# A helical minibinder against TerB

The target was the tellurite resistance protein TerB from Cytophagales: MTRTHLNLLVQLAKVDGVIVQDEIDLIKQIGEANGMSSDEISRCFEDPTLIEDLSRLTDDERYEYIYNIVRLMKIDGRLYKEEIRFCAKLASKLGYREEALVELMMKIYSDPDISTDKAALKSTIQQYLKK

The starting binder had 81 residues: SAAEALQREKGRMRREFLYPAFSPLRDALSASRRALSVAYGGDTEEGRRRVDETMPDVFDVLLDAFLAPVNAYDRYLASLQ

Predicted starting complex, target first:
Amino acid sequence: MTRTHLNLLVQLAKVDGVIVQDEIDLIKQIGEANGMSSDEISRCFEDPTLIEDLSRLTDDERYEYIYNIVRLMKIDGRLYKEEIRFCAKLASKLGYREEALVELMMKIYSDPDISTDKAALKSTIQQYLKK
Amino acid sequence: SAAEALQREKGRMRREFLYPAFSPLRDALSASRRALSVAYGGDTEEGRRRVDETMPDVFDVLLDAFLAPVNAYDRYLASLQ
């Protein structure tokens, strides 16, 4: 599931056609923290594949994915409609209502430090899972 | 430095005035979802499916309305030298 996660993050980073170094660094950090080799990470950048089977993710994995999607979006610092729409499509495929993305954006973007309490947000965001 | 102070002030202005605007967007989405649920027959599998199928269009419209003033404000902040 880690490769699937990085593929999603790379697709998000490419949505506006430009990947900035801070986005590259965050994606690498996530891959390394999850035990990926440098070669595996590089392949995600060279050939990101479309993610086809998100139905097998656990709720914890779904939350990990949407949380990191918003962290990556924050690095850009600008609010682009197409990026937000793409993230909303990913969140929906992860099983979340649109409110989840907006709620998470509000919490993460308003935090001046990078150390948002990920665990404390989880219960709030999970209320937006589709039934 | 003056440049660093300006960037901190831009960050503060975003946190105080720009990002709190997400709250009315979230609330509008929730209100729209409730209204659609009533219109589509409430808490049935078909009703929930129809709501879920309609909400992307609702989100698109509300996002346009939300982003127009937000982007104007952000362009103003970017213009500050």

The site centred on a nonpolar patch formed by the target's L79, I84, V102, M105 and M106, flanked by acidic E98, E99 and E103 and by basic K81 and R85. The binder's first helix faced the acids and its second helix faced the bases. Below, residues numbered 75 or higher belong to the target, and lower numbers to the binder.

Every structure and every verdict on binding came from computation, not measurement. Each round was compared with the baseline, the best design up to that point.

## The central patch and its rim

After F22H/R26K in round 1, the predicted interface was far less stable. On the first helix, F22 had nestled among the target's L79, V102, M105 and M106, whereas histidine reached only M106, and the binder shifted. K26 preserved the salt bridge to E103, so a polar ring in a nonpolar patch seemed the likelier cause.

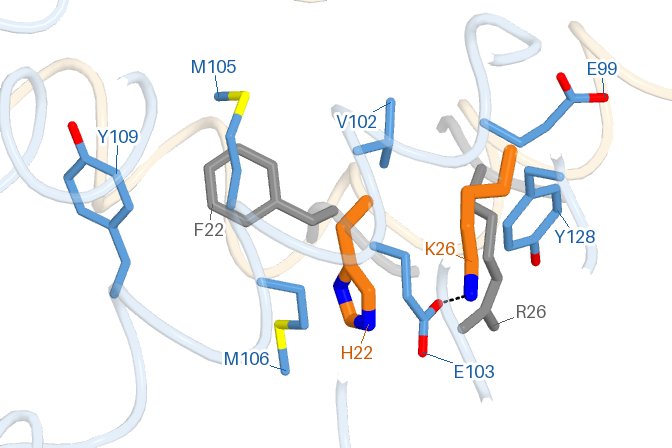
F22H and R26K near the target's V102, E103 and M106, with old side chains gray, new ones orange and target residues blue. Throughout, dashed lines are the polar contacts of just the one model drawn; the text follows the consensus of the predictions, so the two can differ.

Round 2 introduced Y19F/R33K/L63E, and predicted binding was greatly weakened. The ring at 19 moved from the target's Y109 to M106, and K33 lost the arginine's salt bridges to E98 and E99. On the second helix, E63 paired with R85 but left I84, perhaps a poor exchange for nonpolar contact.

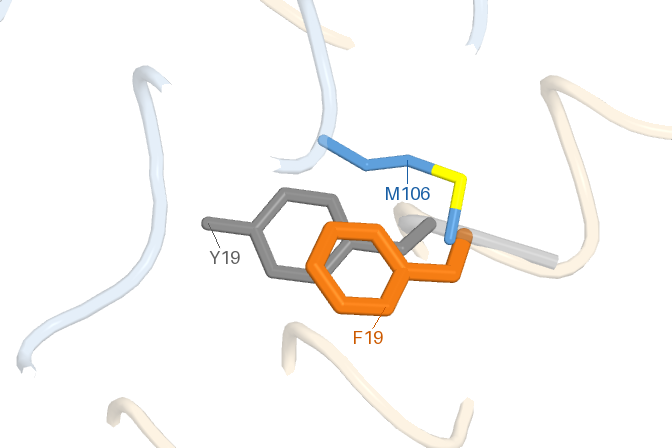
Y19F beside the target's M106, with the old binder laid onto the new pose.

S37A/N71R, in round 3, was expected to come out level with the baseline. Position 37 made no lasting contact in either form, and R71 only grazed the target's L79, Y80 and K81. The starting design remained the baseline.

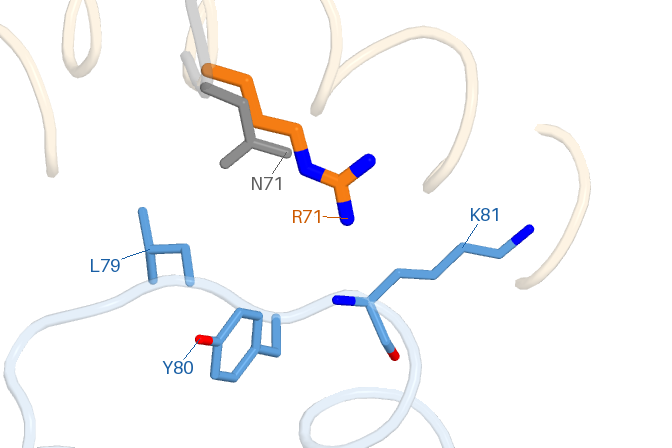
N71R near the target's L79, Y80 and K81.

In round 4, Q7E/P20W/S30T was predicted to make the binder bind better, and it became the baseline. Neither 7 nor 20 steadily touched the target, and T30 lost serine's hydrogen bond to E99. Elsewhere, R14 gained a hydrogen bond to the backbone of the target's G77, and L18 settled against L79 and Y109. Removing a proline may have let the first helix sit better, although that substitution was not isolated.

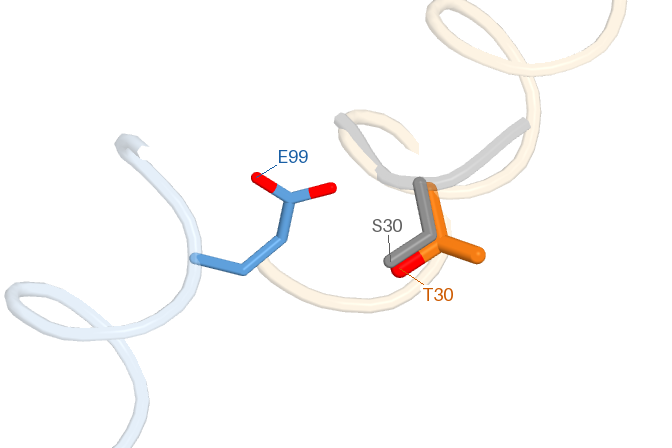
S30T beside the target's E99.

## Contacts along both helices

With L18Y/F59A/D60E in round 5, the modelled interface was less stable. Y18 kept leucine's partners. On the second helix, F59 had spanned the target's I84, A88, E98 and V102, but alanine met only E98, while E60 kept the salt bridge to R85 and lost that to K81. R14 also released G77, and any of these losses could have contributed.

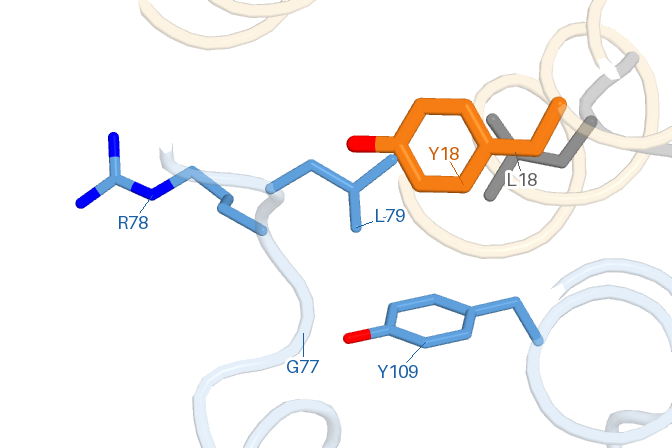
L18Y near the target's L79 and Y109.

For R48F/F59W in round 6, computed binding was about unchanged, and the baseline stayed. Position 48 lay clear of the target. Tryptophan retained A88, E98 and V102 and added a hydrogen bond to E98, which may have offset leaving I84.

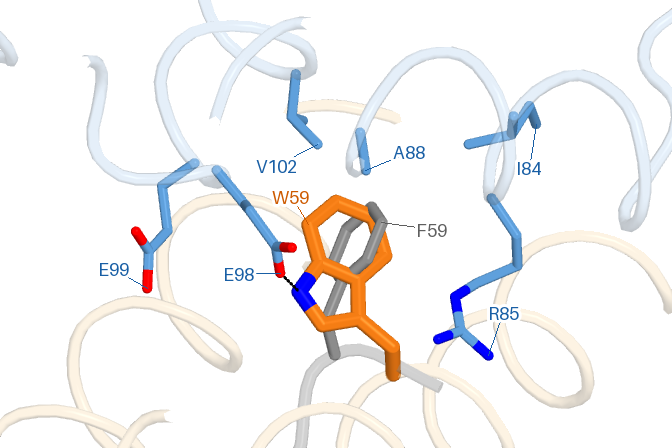
F59W among the target's I84, A88, E98 and V102.

Round 7's R14E/Y19E/F66M was expected to fall behind the baseline. Glutamate at 14 could not replace arginine as a hydrogen bond donor to the target's G77, and M66 lost phenylalanine's contact with L79. E19 stayed against M106 and formed a hydrogen bond to S110, apparently too little compensation.

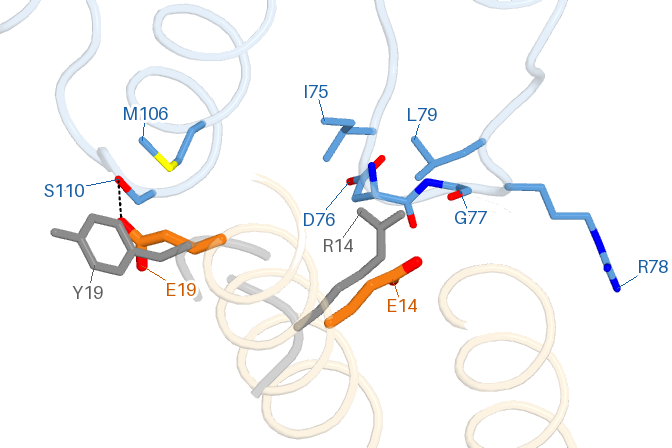
R14E and Y19E with the target's G77, M106 and S110.

R14Q/R15E/F59L, in round 8, was predicted to make the design bind worse. Q14 lost the bond to G77, E15 gave up arginine's packing against the target's S110 and P112, and L59 retained only E98. Together with the previous round, this suggested a useful role for R14 without proving it.

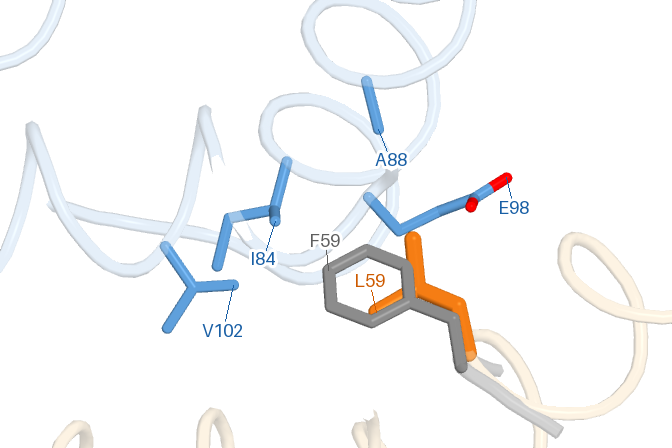
F59L with the target's I84, A88, E98 and V102.

## Around the acidic flank

After R26Y/L29K in round 9, the modelled interface was much less stable. Y26 exchanged the salt bridge to E103 for a hydrogen bond to the target's Y128. L29 had lain across E98, E99 and V102, whereas lysine held only E98, bonding to its backbone. Despite the nearby acids, the new positive charge formed no salt bridge.

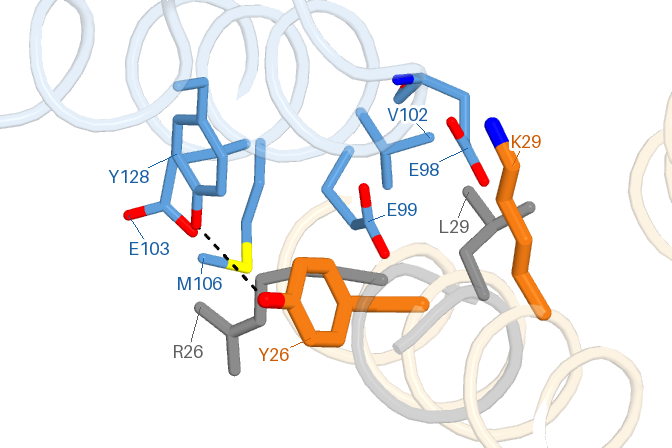
R26Y and L29K near the target's E98, V102, E103 and Y128.

Round 10 tried R33Y/F59I, which left predicted binding about unchanged and was not kept. Y33 lost the salt bridges to E98 and E99 but still rested on the target's R97, where relief of charge repulsion may have compensated. I59 touched only E98, just as alanine and leucine had, so reduced packing at 59 could not by itself explain rounds 5 and 8.

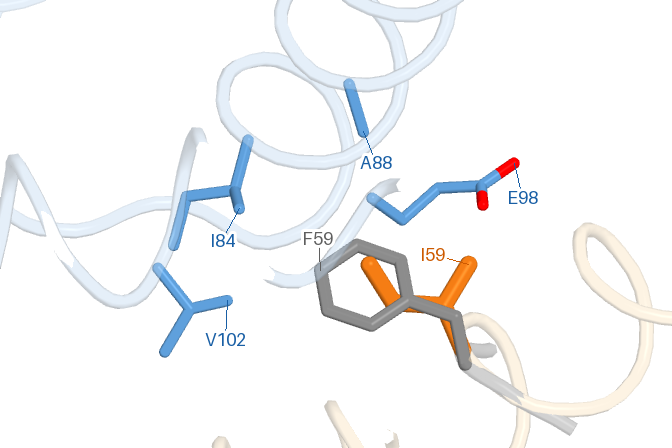
F59I with the target's I84, A88, E98 and V102.

P24Q/T30S, in round 11, was expected to come out ahead of the baseline, and was carried forward. The restored serine recovered its hydrogen bond to the target's E99, and R26 again lay against that residue. Position 24 made no lasting contact, but replacing its proline may have relaxed the first helix. The two effects could not be separated.

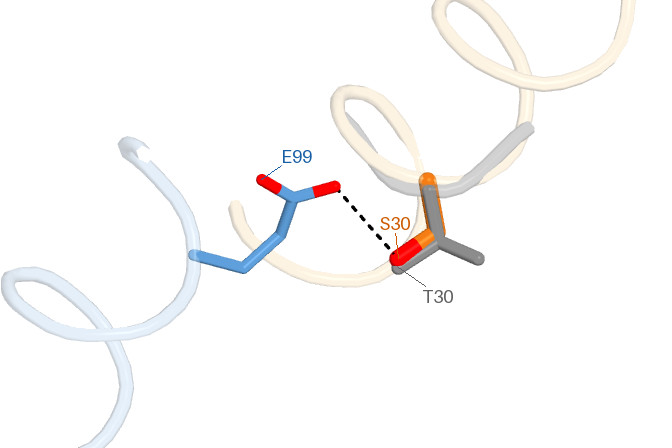
T30S beside the target's E99.

In round 12, S23A/D52S/D57L made no appreciable difference to predicted binding and was set aside. Position 23 still only brushed the target's M106, and 57 stayed out of contact. S52 replaced packing against K130 with a hydrogen bond, seemingly an even trade.

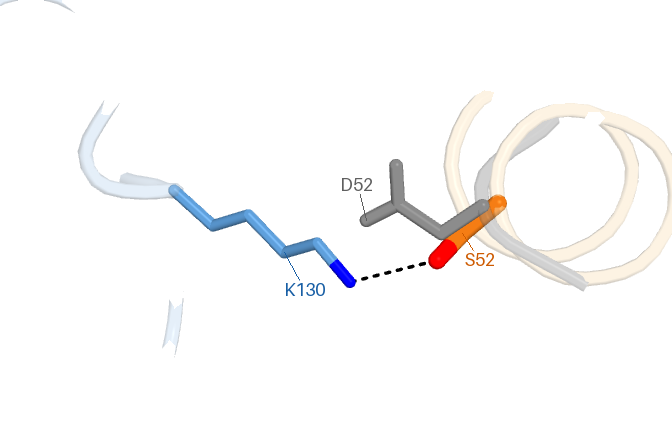
D52S beside the target's K130.

The computed interface was less stable after R33Q/F59Y/F66L in round 13. Q33 formed a hydrogen bond to the target's R97 but lost the salt bridges to E98 and E99, Y59 left I84, and L66 no longer reached L79. Since round 10 had tolerated similar losses at 33 and 59, suspicion fell on F66L, though the tyrosine hydroxyl could also have mattered.

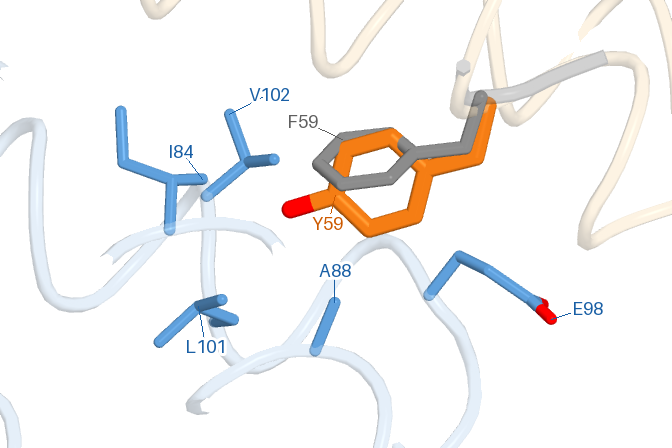
F59Y near the target's I84, A88 and E98.

## The nonpolar surface and its surroundings

With L29Y/R48E/L67Q in round 14, predicted binding was sharply weakened. Y29 formed a hydrogen bond to the target's E98, but R33 lost its salt bridges, possibly displaced by the larger ring. Q67 replaced leucine's packing against L79 and K81 with bonds to their backbone and contact with Y80. E48 had no steady partner.

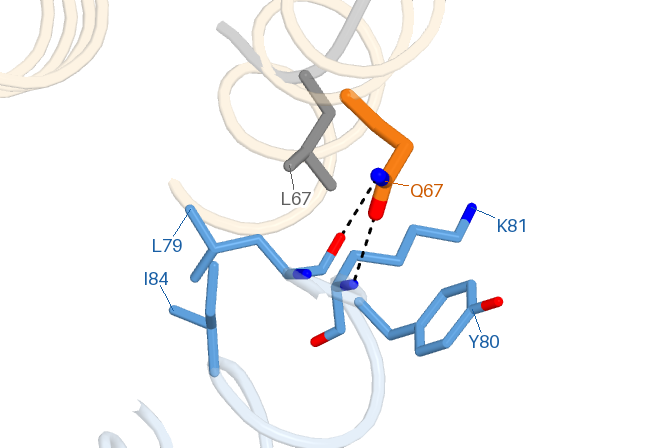
L67Q near the target's L79, Y80 and K81.

F22L/Y40L/P56E, in round 15, was expected to run level with the baseline, which was retained. Leucine at 22 lost the target's L79 and Y109 but still covered V102, M105 and M106, suggesting that an aromatic ring was dispensable there. Position 40 remained off the interface, and 56 only skimmed E98.

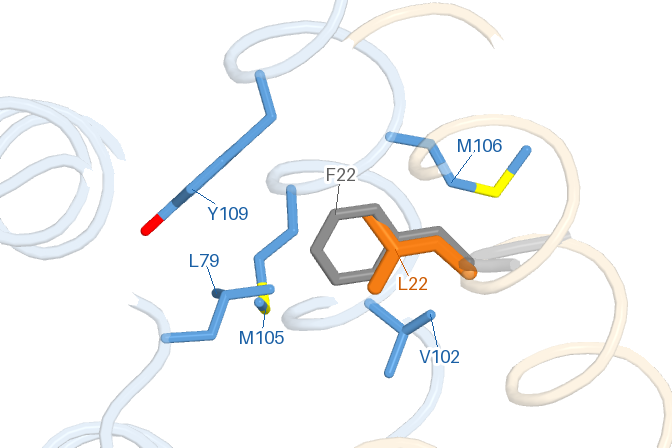
F22L among the target's L79, V102, M105, M106 and Y109.

Round 16's M55N/L63W was predicted to make the design bind much as before, and was not adopted. N55 gained a hydrogen bond to the target's E98. W63 kept I84 and exchanged K81 for L79 and M105, while D60 lost its salt bridge to K81. Position 63 apparently had room for a larger nonpolar group.

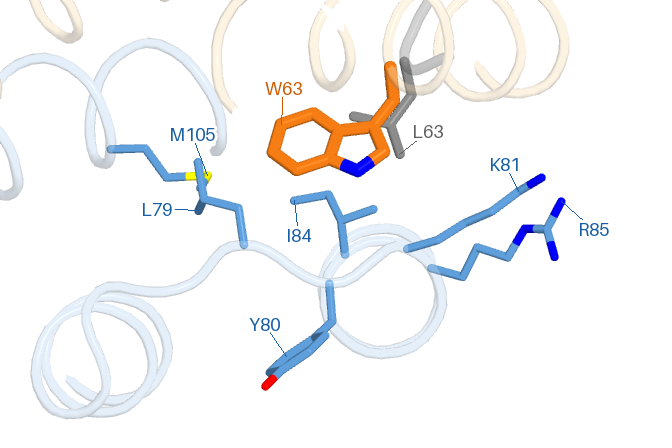
L63W with the target's L79, K81, I84 and M105.

After S30R/F59T/L63Q in round 17, the modelled interface was less stable. R30 traded the hydrogen bond to the target's E99 for a salt bridge to E103. T59 moved to R85 and Q63 bonded to the backbone of K81, both leaving I84, and F22 lost L79 and V102. The new polar contacts seemed unable to repay the lost packing.

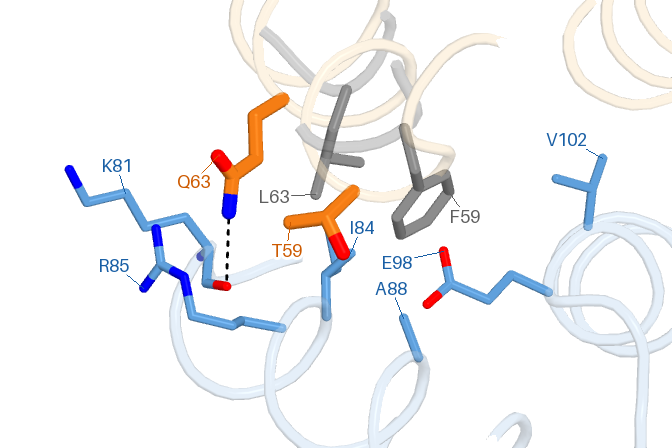
F59T and L63Q near the target's K81, I84 and R85.

For F22I/L29S/R48E in round 18, computed binding was far weaker. Unlike leucine, the β-branched isoleucine at 22 missed the target's V102, and the small S29 touched only E99. E48 gained a salt bridge to K131, but R14 and R15 lost their hold on G77, S110 and P112, suggesting a disturbance along the first helix.

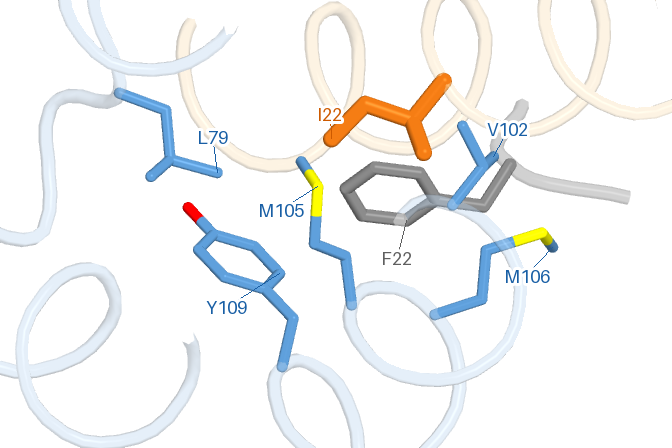
F22I with the target's V102, M105 and M106.

E7Q/Y40F/G42A, in round 19, was expected to come out even with the baseline and was not kept. Positions 7 and 40 on the first helix, and 42 in the following loop, made no lasting contact before or after.

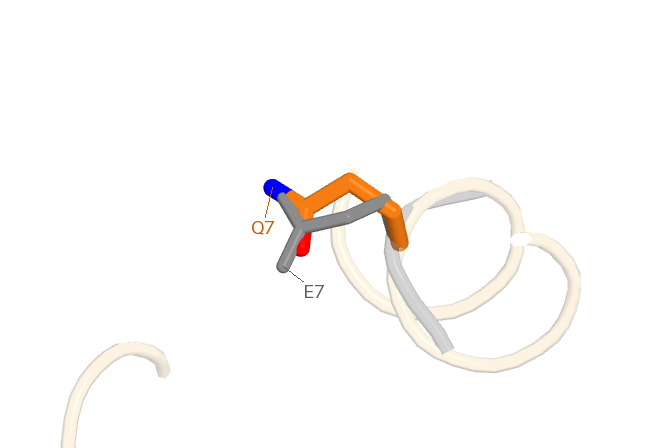
E7Q, with no target residue close enough to be drawn.

## What the site asked of a binder

The best design overall came from round 11. It carried Q7E/P20W/P24Q and was predicted to bind better than the start: SAAEALEREKGRMRREFLYWAFSQLRDALSASRRALSVAYGGDTEEGRRRVDETMPDVFDVLLDAFLAPVNAYDRYLASLQ

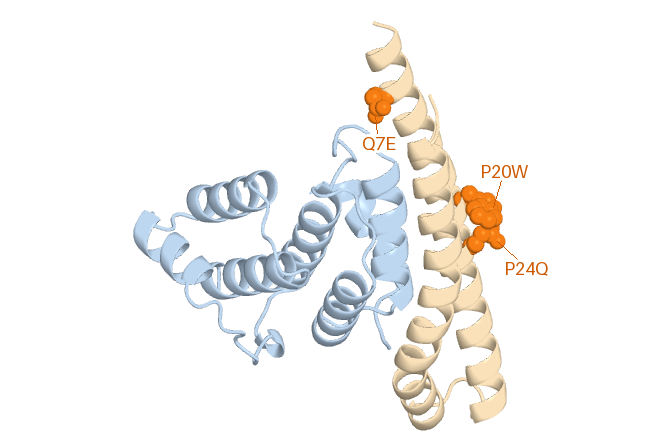
The final complex, with the target pale blue, the binder pale orange and side chains that differ from the start as orange spheres.

The predictions favored a nonpolar centre on the binder: phenylalanine or leucine at 22 over the target's V102, M105 and M106, leucine at 29, leucine or tryptophan at 63 against I84, and F66 and L67 beside L79. Position 59 accepted phenylalanine, tryptophan or isoleucine, a pattern the contacts did not fully explain.

Around that centre, they favored R14 donating to the target's G77 backbone, R26 paired with E103, S30 bonded to E99, and D60 and D64 facing the basic flank. Both gains accompanied removal of a proline from the first helix, so backbone shape plausibly mattered too.

Because substitutions always came in groups, these assignments remained inferences. The changes to avoid, on the predictions, were polar residues at 22 or 63, isoleucine at 22, loss of R14 or F66, and above all replacement of L29, where lysine, tyrosine and serine each accompanied a large drop in predicted binding.